# Designing a minibinder against a 23S rRNA methyltransferase

The target is a 23S rRNA methyltransferase from Xanthomonadales.

Target sequence: MLLDDAERARWLAPGMRAVDLGAAPGGWTWQMVRRSIRVVAVDNGPMDAALMDSGLVEHRREDGFRYRPAKPVDWLLCDMVEQPRRIAALMAQWFAEGRCRMALFNLKLPMKKRYDEVRLCLGLLREAGIGDLRVKHLYHDREEITVFARRG

Starting binder: MKDIKDYSLEELAELLEEKFEGNLDSAKIEDGSIKMSGSVGSQYFEAEADAEYLEEAKELFVNIFLALQ

Predicted structure:
Amino acid sequence: MLLDDAERARWLAPGMRAVDLGAAPGGWTWQMVRRSIRVVAVDNGPMDAALMDSGLVEHRREDGFRYRPAKPVDWLLCDMVEQPRRIAALMAQWFAEGRCRMALFNLKLPMKKRYDEVRLCLGLLREAGIGDLRVKHLYHDREEITVFARRG
Amino acid sequence: MKDIKDYSLEELAELLEEKFEGNLDSAKIEDGSIKMSGSVGSQYFEAEADAEYLEEAKELFVNIFLALQ
């Protein structure tokens, strides 16, 4: 578990704002909405109707690599399918430009030199000023790691 | 120095603290997971991997340390 109960209560609080890149149909958006966190869901695909009916989701049909929030948000979520270094670079850009305070994202790893790729991706995040970095690798998702990053 | 695969988890933790200037707060196996946490300089980190895949976990942990150097 990347966050304990106290951390979840503190860092996933009602009234916070999130951006969900690659959001459809809304799995991670749902996790935010059930905690009364407002979400800008960025995806060209359809969002779940119940999520849209919640009143907490703004659906934007835009390119996740080009979307920029009007003002900084608390959370960046990203589950877009793409080259891991491209995802890591996008995450690093959001932190370096002050667009978010925390992020949760997946990196789909190559079969060869898998952990070299992890090192390169996490290096980009380190250079962006991350003070808290947590990584989870699950056996049933051996192709992916889940990364939590928080500004120090 | 021997290959990462030839280190026990405890030996690897000691290596990381000695060679890579890490400070480990915890390194343990709990509920089928291998968990490690600590700092490298001012950078806090945590990592978790399935205990069934110990060799992959060791690789992950080493590369996290290398990324944070």

Every structure and binding outcome here is a computed prediction, with no experimental measurement behind it.

## The strand pairing and the helix beside it

Trial 1 is Q43I. Per the model, binding moves sharply downward relative to the starting design, which remains the incumbent. Binder Gln43, on strand 3, hydrogen-bonds to the backbone of target Ile130, whereas isoleucine rests against target Arg126 and Leu133 in a shifted pose. Binder Tyr44 trades its backbone hydrogen bond with target Gly131 for one with target Val135, and binder Glu46 loses its backbone bond with target Leu133. The paired strands appear to slip out of register, which may cost more than the side-chain bond does.

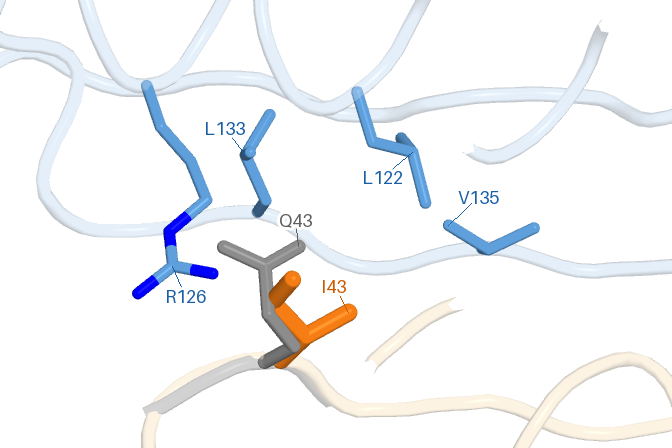
Q43I near target Leu122, Arg126, Leu133 and Val135, with the old binder laid onto the new pose, the old side chain in gray, the new one in orange and target residues in blue. Throughout, dashed lines are the polar contacts of just the one model drawn; the description keeps to bonds found in a majority of the models.

Trial 2 is D50M, and the predicted interaction is badly undermined. Binder Asp50, further along strand 3, lies against target Tyr139. With methionine there, the model cannot place the binder reliably, so there are no new contacts to read. A long, greasy side chain may be a poor substitute for an acid at this spot.

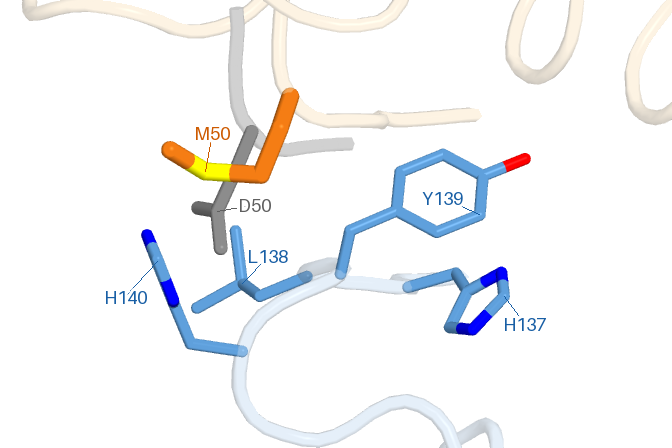
D50M with target His137, Leu138, Tyr139 and His140.

With L60M applied in trial 3, binding is presumably reduced. Binder Leu60, on helix 2, sits against target Tyr115 and Val135. Methionine keeps the tyrosine but leaves the valine, reaching target Arg114, Val118 and His137 instead. The pose moves, and strand 3 loses backbone pairings with target Gly131 and Leu133. Compact, branched leucine seems better at filling this site while keeping the strands aligned.

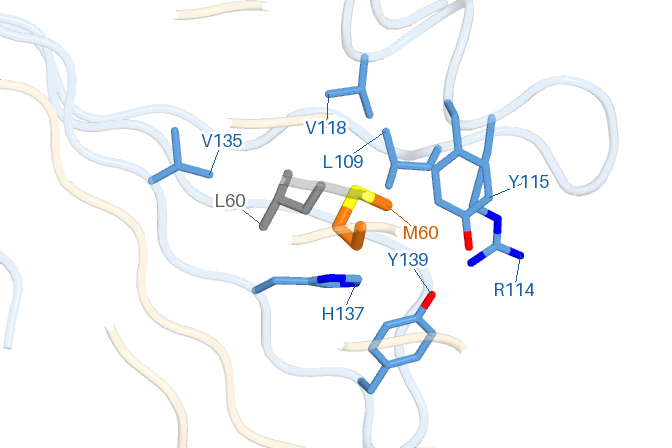
L60M among target Arg114, Tyr115, Val118, Val135 and His137.

In trial 4, the N63E variant is predicted to bind worse than the incumbent. Binder Asn63 contacts target Tyr115 and Arg119 and hydrogen-bonds to the arginine. Glutamate turns that bond into a salt bridge, but also brings its charge close to target Asp116. Repulsion, along with the cost of stripping water from a carboxylate, plausibly outweighs the gain.

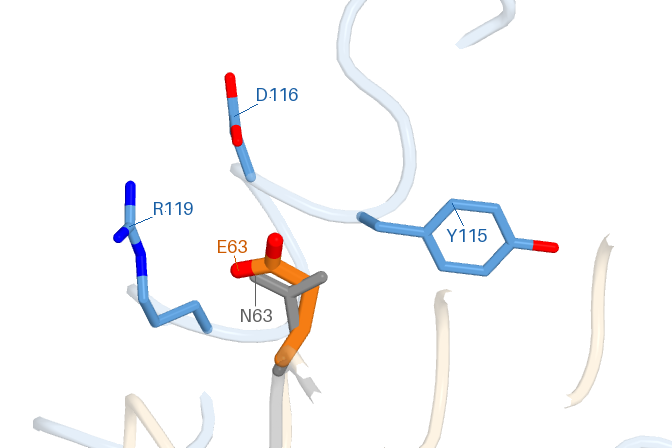
N63E beside target Tyr115, Asp116 and Arg119.

Trial 5, E46G+E59D, gives a much worse predicted binder than the incumbent. Binder Glu46 pairs through its backbone with target Leu133 and Val135 and forms a salt bridge with target Arg134, while binder Glu59 leans on target Tyr115. The double mutant has no dependable docked position. Glycine could loosen the strand and the shorter aspartate could fall short of the tyrosine, but the two effects cannot be separated.

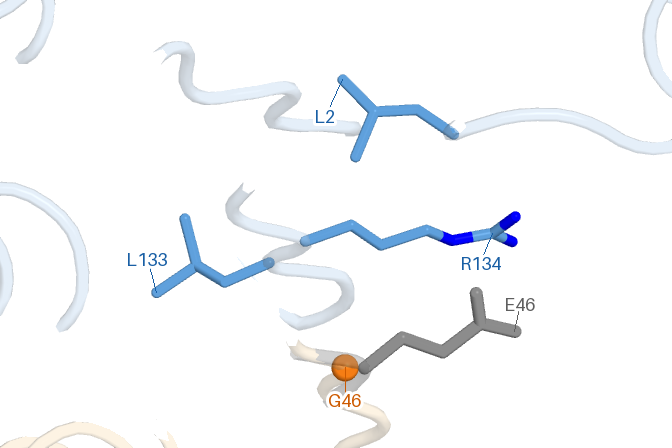
E46G with target Leu2, Leu133 and Arg134.

Trial 6, N63A, is probably a better binder and becomes the incumbent. Binder Ala63 gives up the hydrogen bond to target Arg119, yet still touches that residue and target Tyr115, and adds target Val118. Taken with the glutamate result, this suggests that close nonpolar packing matters more here than a polar link to the arginine. Alanine also favors a helix more than asparagine does.

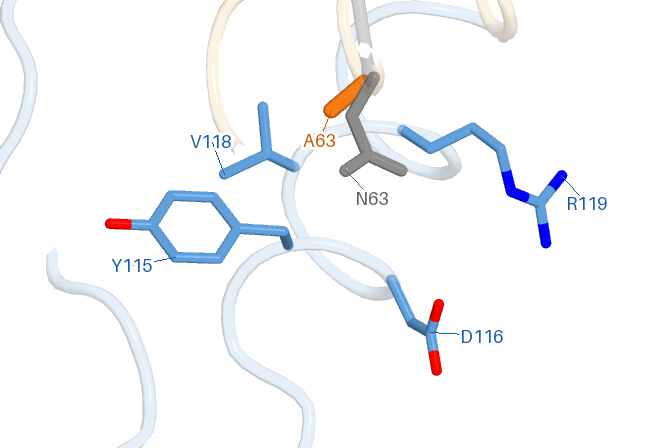
N63A beside target Tyr115, Asp116, Val118 and Arg119.

Trial 7 adds D50E, and modelled binding moves neither clearly up nor down, so the mutation is not kept. Binder Glu50 contacts target Leu138, where aspartate contacted target Tyr139. Target Arg142 also loses its contact with binder Tyr53 and its salt bridge with binder Glu56, apparently at little cost. Either acid seems acceptable at this position.

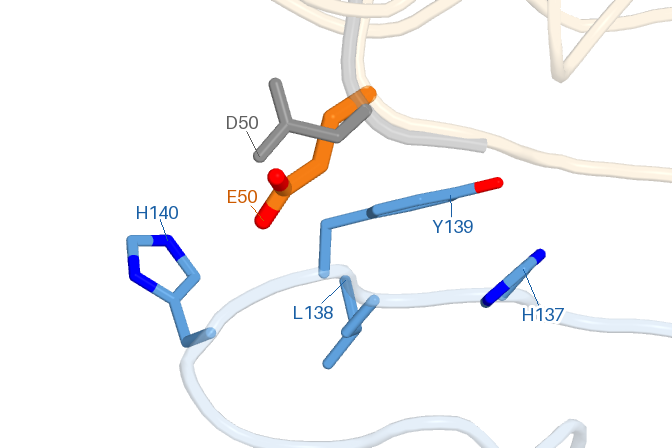
D50E with target His137, Leu138, Tyr139 and His140.

## The packing faces of helix 2 and strand 3

Trial 8 is A67K, which severely undermines the computed interaction. Binder Ala67 nestles against target Arg119 and Leu122, and the lysine variant finds no convincing binding mode. Lysine is probably too large for this close approach between helices, and it would put a positive charge beside the arginine.

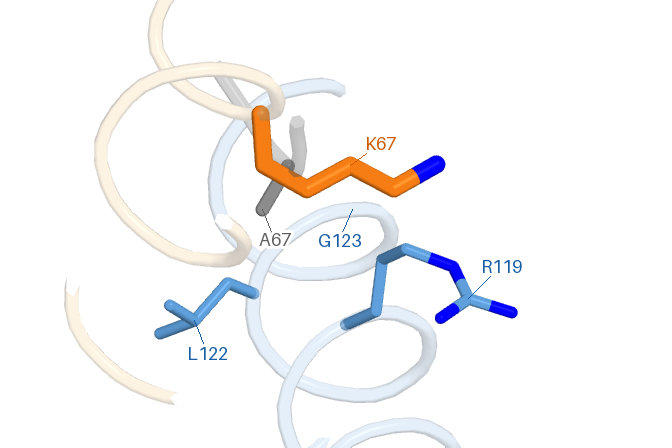
A67K facing target Arg119, Leu122 and Gly123.

With A47G applied in trial 9, binding is expected to be greatly reduced. Binder Ala47 only grazes target Val135, yet the glycine variant cannot be docked with any certainty. So faint a contact hardly explains the loss. More likely, glycine makes the backbone too flexible between binder Glu46 and Glu48, which both pair with the target strand.

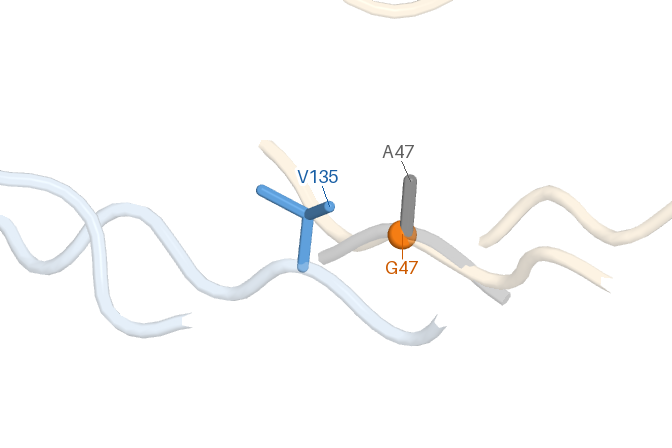
A47G near target Val135, with the variant laid onto the earlier design's pose.

In trial 10, the L60D variant is predicted to bind far worse than the incumbent. The packing of binder Leu60 against target Tyr115 and Val135 gives way to a complex the model cannot settle. Burying a charge against nonpolar side chains is expensive. Together with the methionine result, this suggests that the site needs both hydrophobicity and a particular shape.

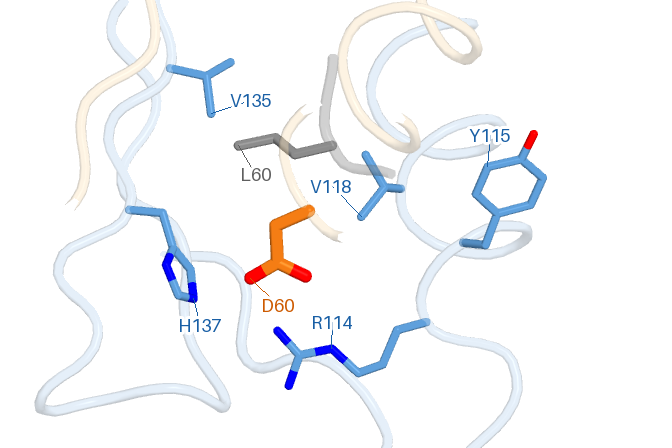
L60D among target Arg114, Tyr115, Val118, Val135 and His137.

Trial 11, Q43F, makes a much poorer binder than the incumbent in the model. In the incumbent, binder Gln43 touches target Arg126 and bonds to the backbone of target Ile130. Phenylalanine drops that bond and lies against target Arg126 and Leu133. Binder Leu68 loses its packing against that arginine, and binder Glu46 loses its salt bridge with target Arg134. The ring may crowd the place where the end of helix 2 lands.

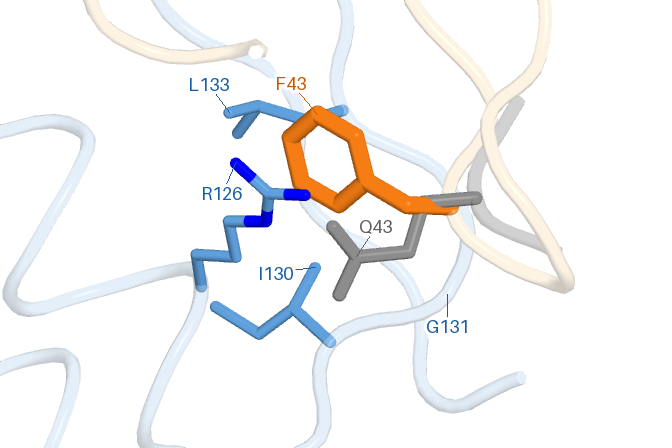
Q43F with target Arg126, Ile130, Gly131 and Leu133.

Trial 12 is Q43I again, now on top of N63A. Per the model, binding moves upward, making Q43I+N63A the incumbent. Binder Ile43 gives up glutamine's contacts with target Arg126 and Ile130 and settles on target Gly131, without the pose shift of trial 1. Beta-branched isoleucine suits a strand, and Ala63 may seat the binder firmly enough for that to pay off. A single difference elsewhere has reversed this mutation's predicted effect.

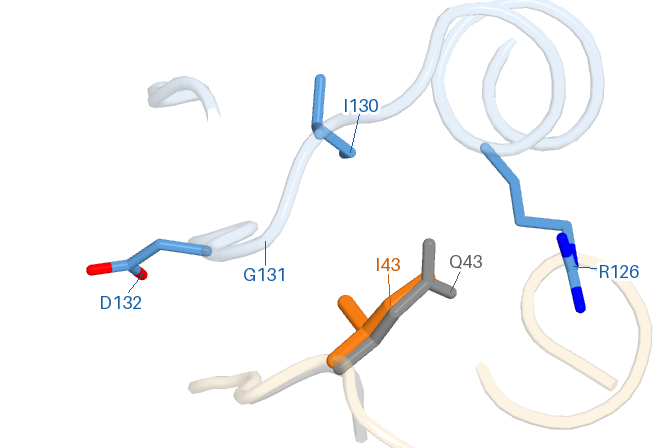
Q43I with target Arg126, Ile130, Gly131 and Asp132.

Trial 13 is S33I+I64V, which reinforces the predicted interaction, and both mutations join the incumbent. Binder Val64 keeps isoleucine's contact with target Val135 and adds target Leu122, perhaps because a smaller side chain lets the helix sit closer. Binder position 33, on strand 2, has no consistent target contact before or after, though isoleucine could steady the sheet. Neither mutation can be credited alone. The salt bridge between binder Glu46 and target Arg134 disappears, so it seems dispensable.

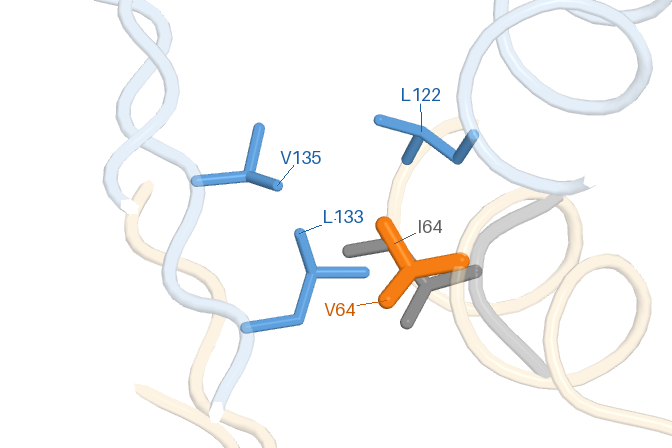
I64V against target Leu122, Leu133 and Val135.

## Helix 1 and the loops flanking strand 3

With K19R applied in trial 14, binding is presumably much reduced. Neither lysine nor arginine at this helix 1 position makes lasting contact with the target. Elsewhere, binder Ile43 leaves target Gly131, binder Leu68 leaves target Leu133, and binder Gln69 loses its backbone hydrogen bond to target Arg126, while binder Glu56 gains one to target Tyr115. The contacts do not explain how so conservative a swap causes this.

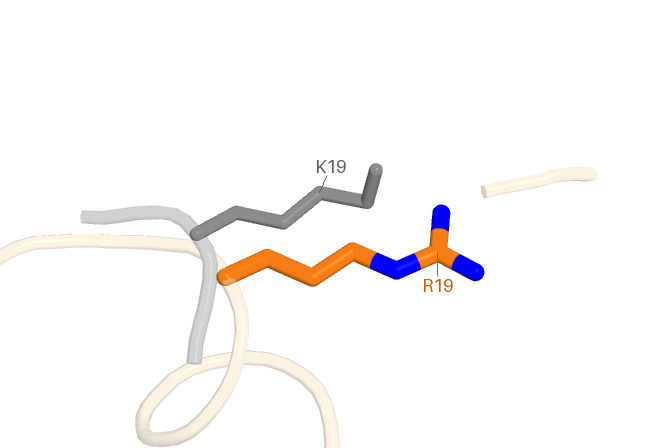
K19R, with no target residue near enough to be drawn.

In trial 15, the K19R+S42D variant is predicted to bind about as well as the incumbent, which stays. Binder Arg19 still has no regular target partner, and binder Asp42, in the loop before strand 3, brushes target Gly131 as lightly as serine does. S42D appears to offset the K19R penalty, for no reason visible in the contacts.

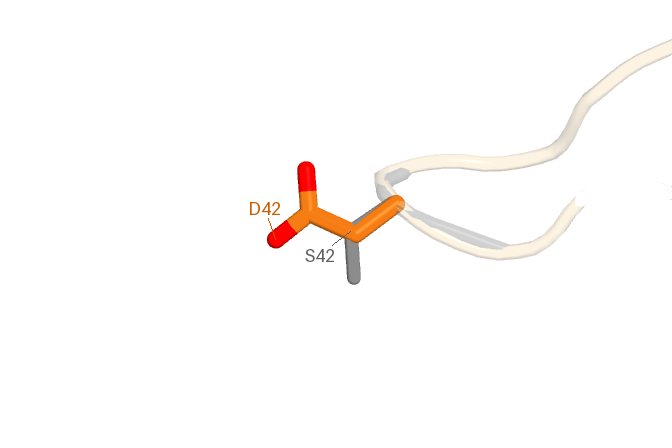
S42D, with no target residue near enough to be drawn.

Trial 16, Y53V, yields a far weaker computed binder than the incumbent. Binder Tyr53, in the loop after strand 3, both lies against target Tyr139 and hydrogen-bonds to it. With valine, the binder's placement becomes uncertain. Valine lacks the ring, the reach and the hydroxyl, so this end of the interface probably loses an anchor.

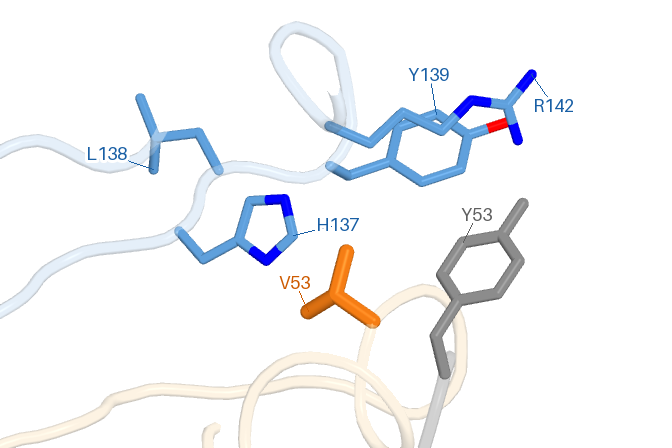
Y53V near target His137, Leu138, Tyr139 and Arg142, with the variant laid onto the earlier design's pose.

Trial 17, S42D+F65I, is probably a much worse binder. Binder Ser42 only skims target Gly131 and binder Phe65 has no persistent target contact, yet no trustworthy complex emerges. The phenylalanine might support the binder's own fold, but this pair cannot show which mutation is responsible.

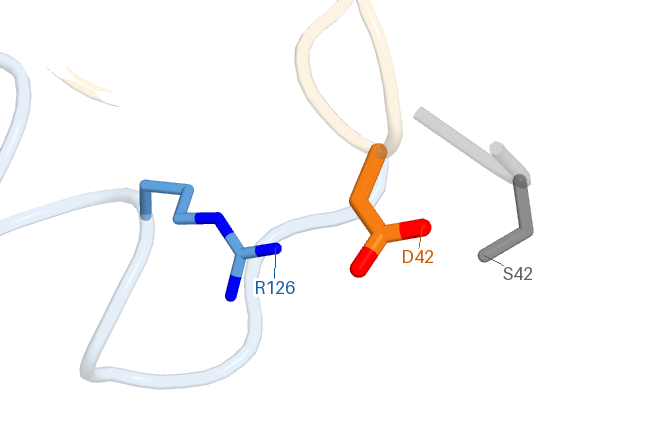
S42D and target Arg126, with the variant laid onto the earlier design's pose.

Trial 18 is S42D alone, and modelled binding moves steeply downward. Serine's slight contact with target Gly131 again gives way to an unresolved pose, so F65I is not needed for such a loss. S42D and K19R each do badly alone but are roughly neutral together. The contacts leave that unexplained, so a simple charge argument deserves caution.

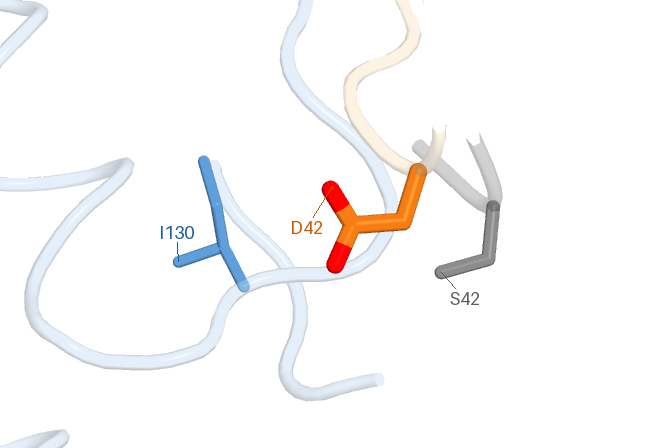
S42D and target Ile130, with the variant laid onto the earlier design's pose.

Trial 19 is S42N, and the predicted interaction is strongly undermined. Binder Asn42 presses on target Gly131, which serine hardly reaches, and hydrogen-bonds to its backbone. Binder Leu60 also picks up target His137. However, binder Ile43 comes off target Gly131 and binder Leu68 comes off target Leu133, as with K19R alone. That nonpolar packing may be worth more than the new hydrogen bond.

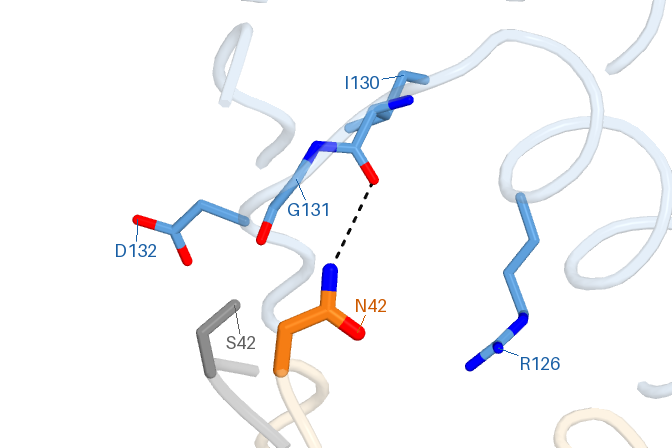
S42N with target Arg126, Ile130, Gly131 and Asp132, the old binder laid onto the new pose.

## The interface as a whole

The best design is the incumbent from trial 13, S33I+Q43I+N63A+I64V. It is predicted to bind far better than the start, with a confidently modelled interface.

Final binder: MKDIKDYSLEELAELLEEKFEGNLDSAKIEDGIIKMSGSVGSIYFEAEADAEYLEEAKELFVAVFLALQ

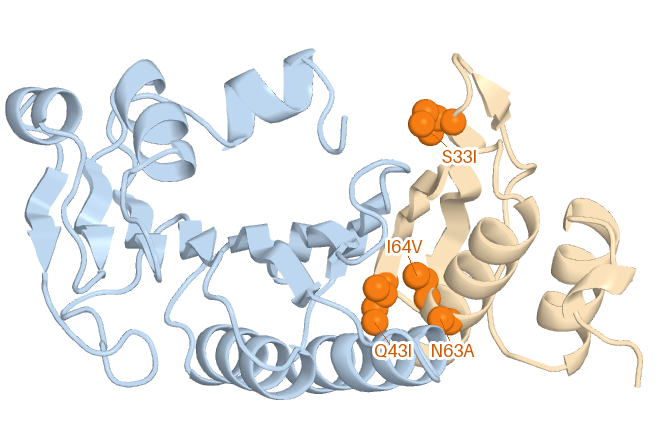
The whole final complex, with the target in pale blue, the binder in pale orange and side chains that differ from the start as orange spheres.

The predictions favor a binder that lays a strand along target Gly131, Leu133, Val135 and His137, here through the backbones of binder Tyr44, Glu46 and Glu48. Holding that register seems more important than the salt bridge to target Arg134, and both variants with glycine in this strand fare badly. At one end, the model prefers binder Tyr53 against target Tyr139, with an acid rather than methionine at binder position 50. At the other, it favors keeping binder Ser42 and using isoleucine at position 43, though the isoleucine helps only with Ala63 in place.

On binder helix 2, the predictions favor compact nonpolar side chains facing target Tyr115, Val118, Arg119, Leu122 and Val135. That means leucine at 60, alanine at 63 and 67, and valine at 64, which was tested only alongside Ile33. The backbones of binder Leu68 and Gln69 complete the interface by bonding to target Arg126. The predictions argue against charges at binder positions 60, 63 and 67, a bulky ring at 43, and new polar contacts that displace existing packing.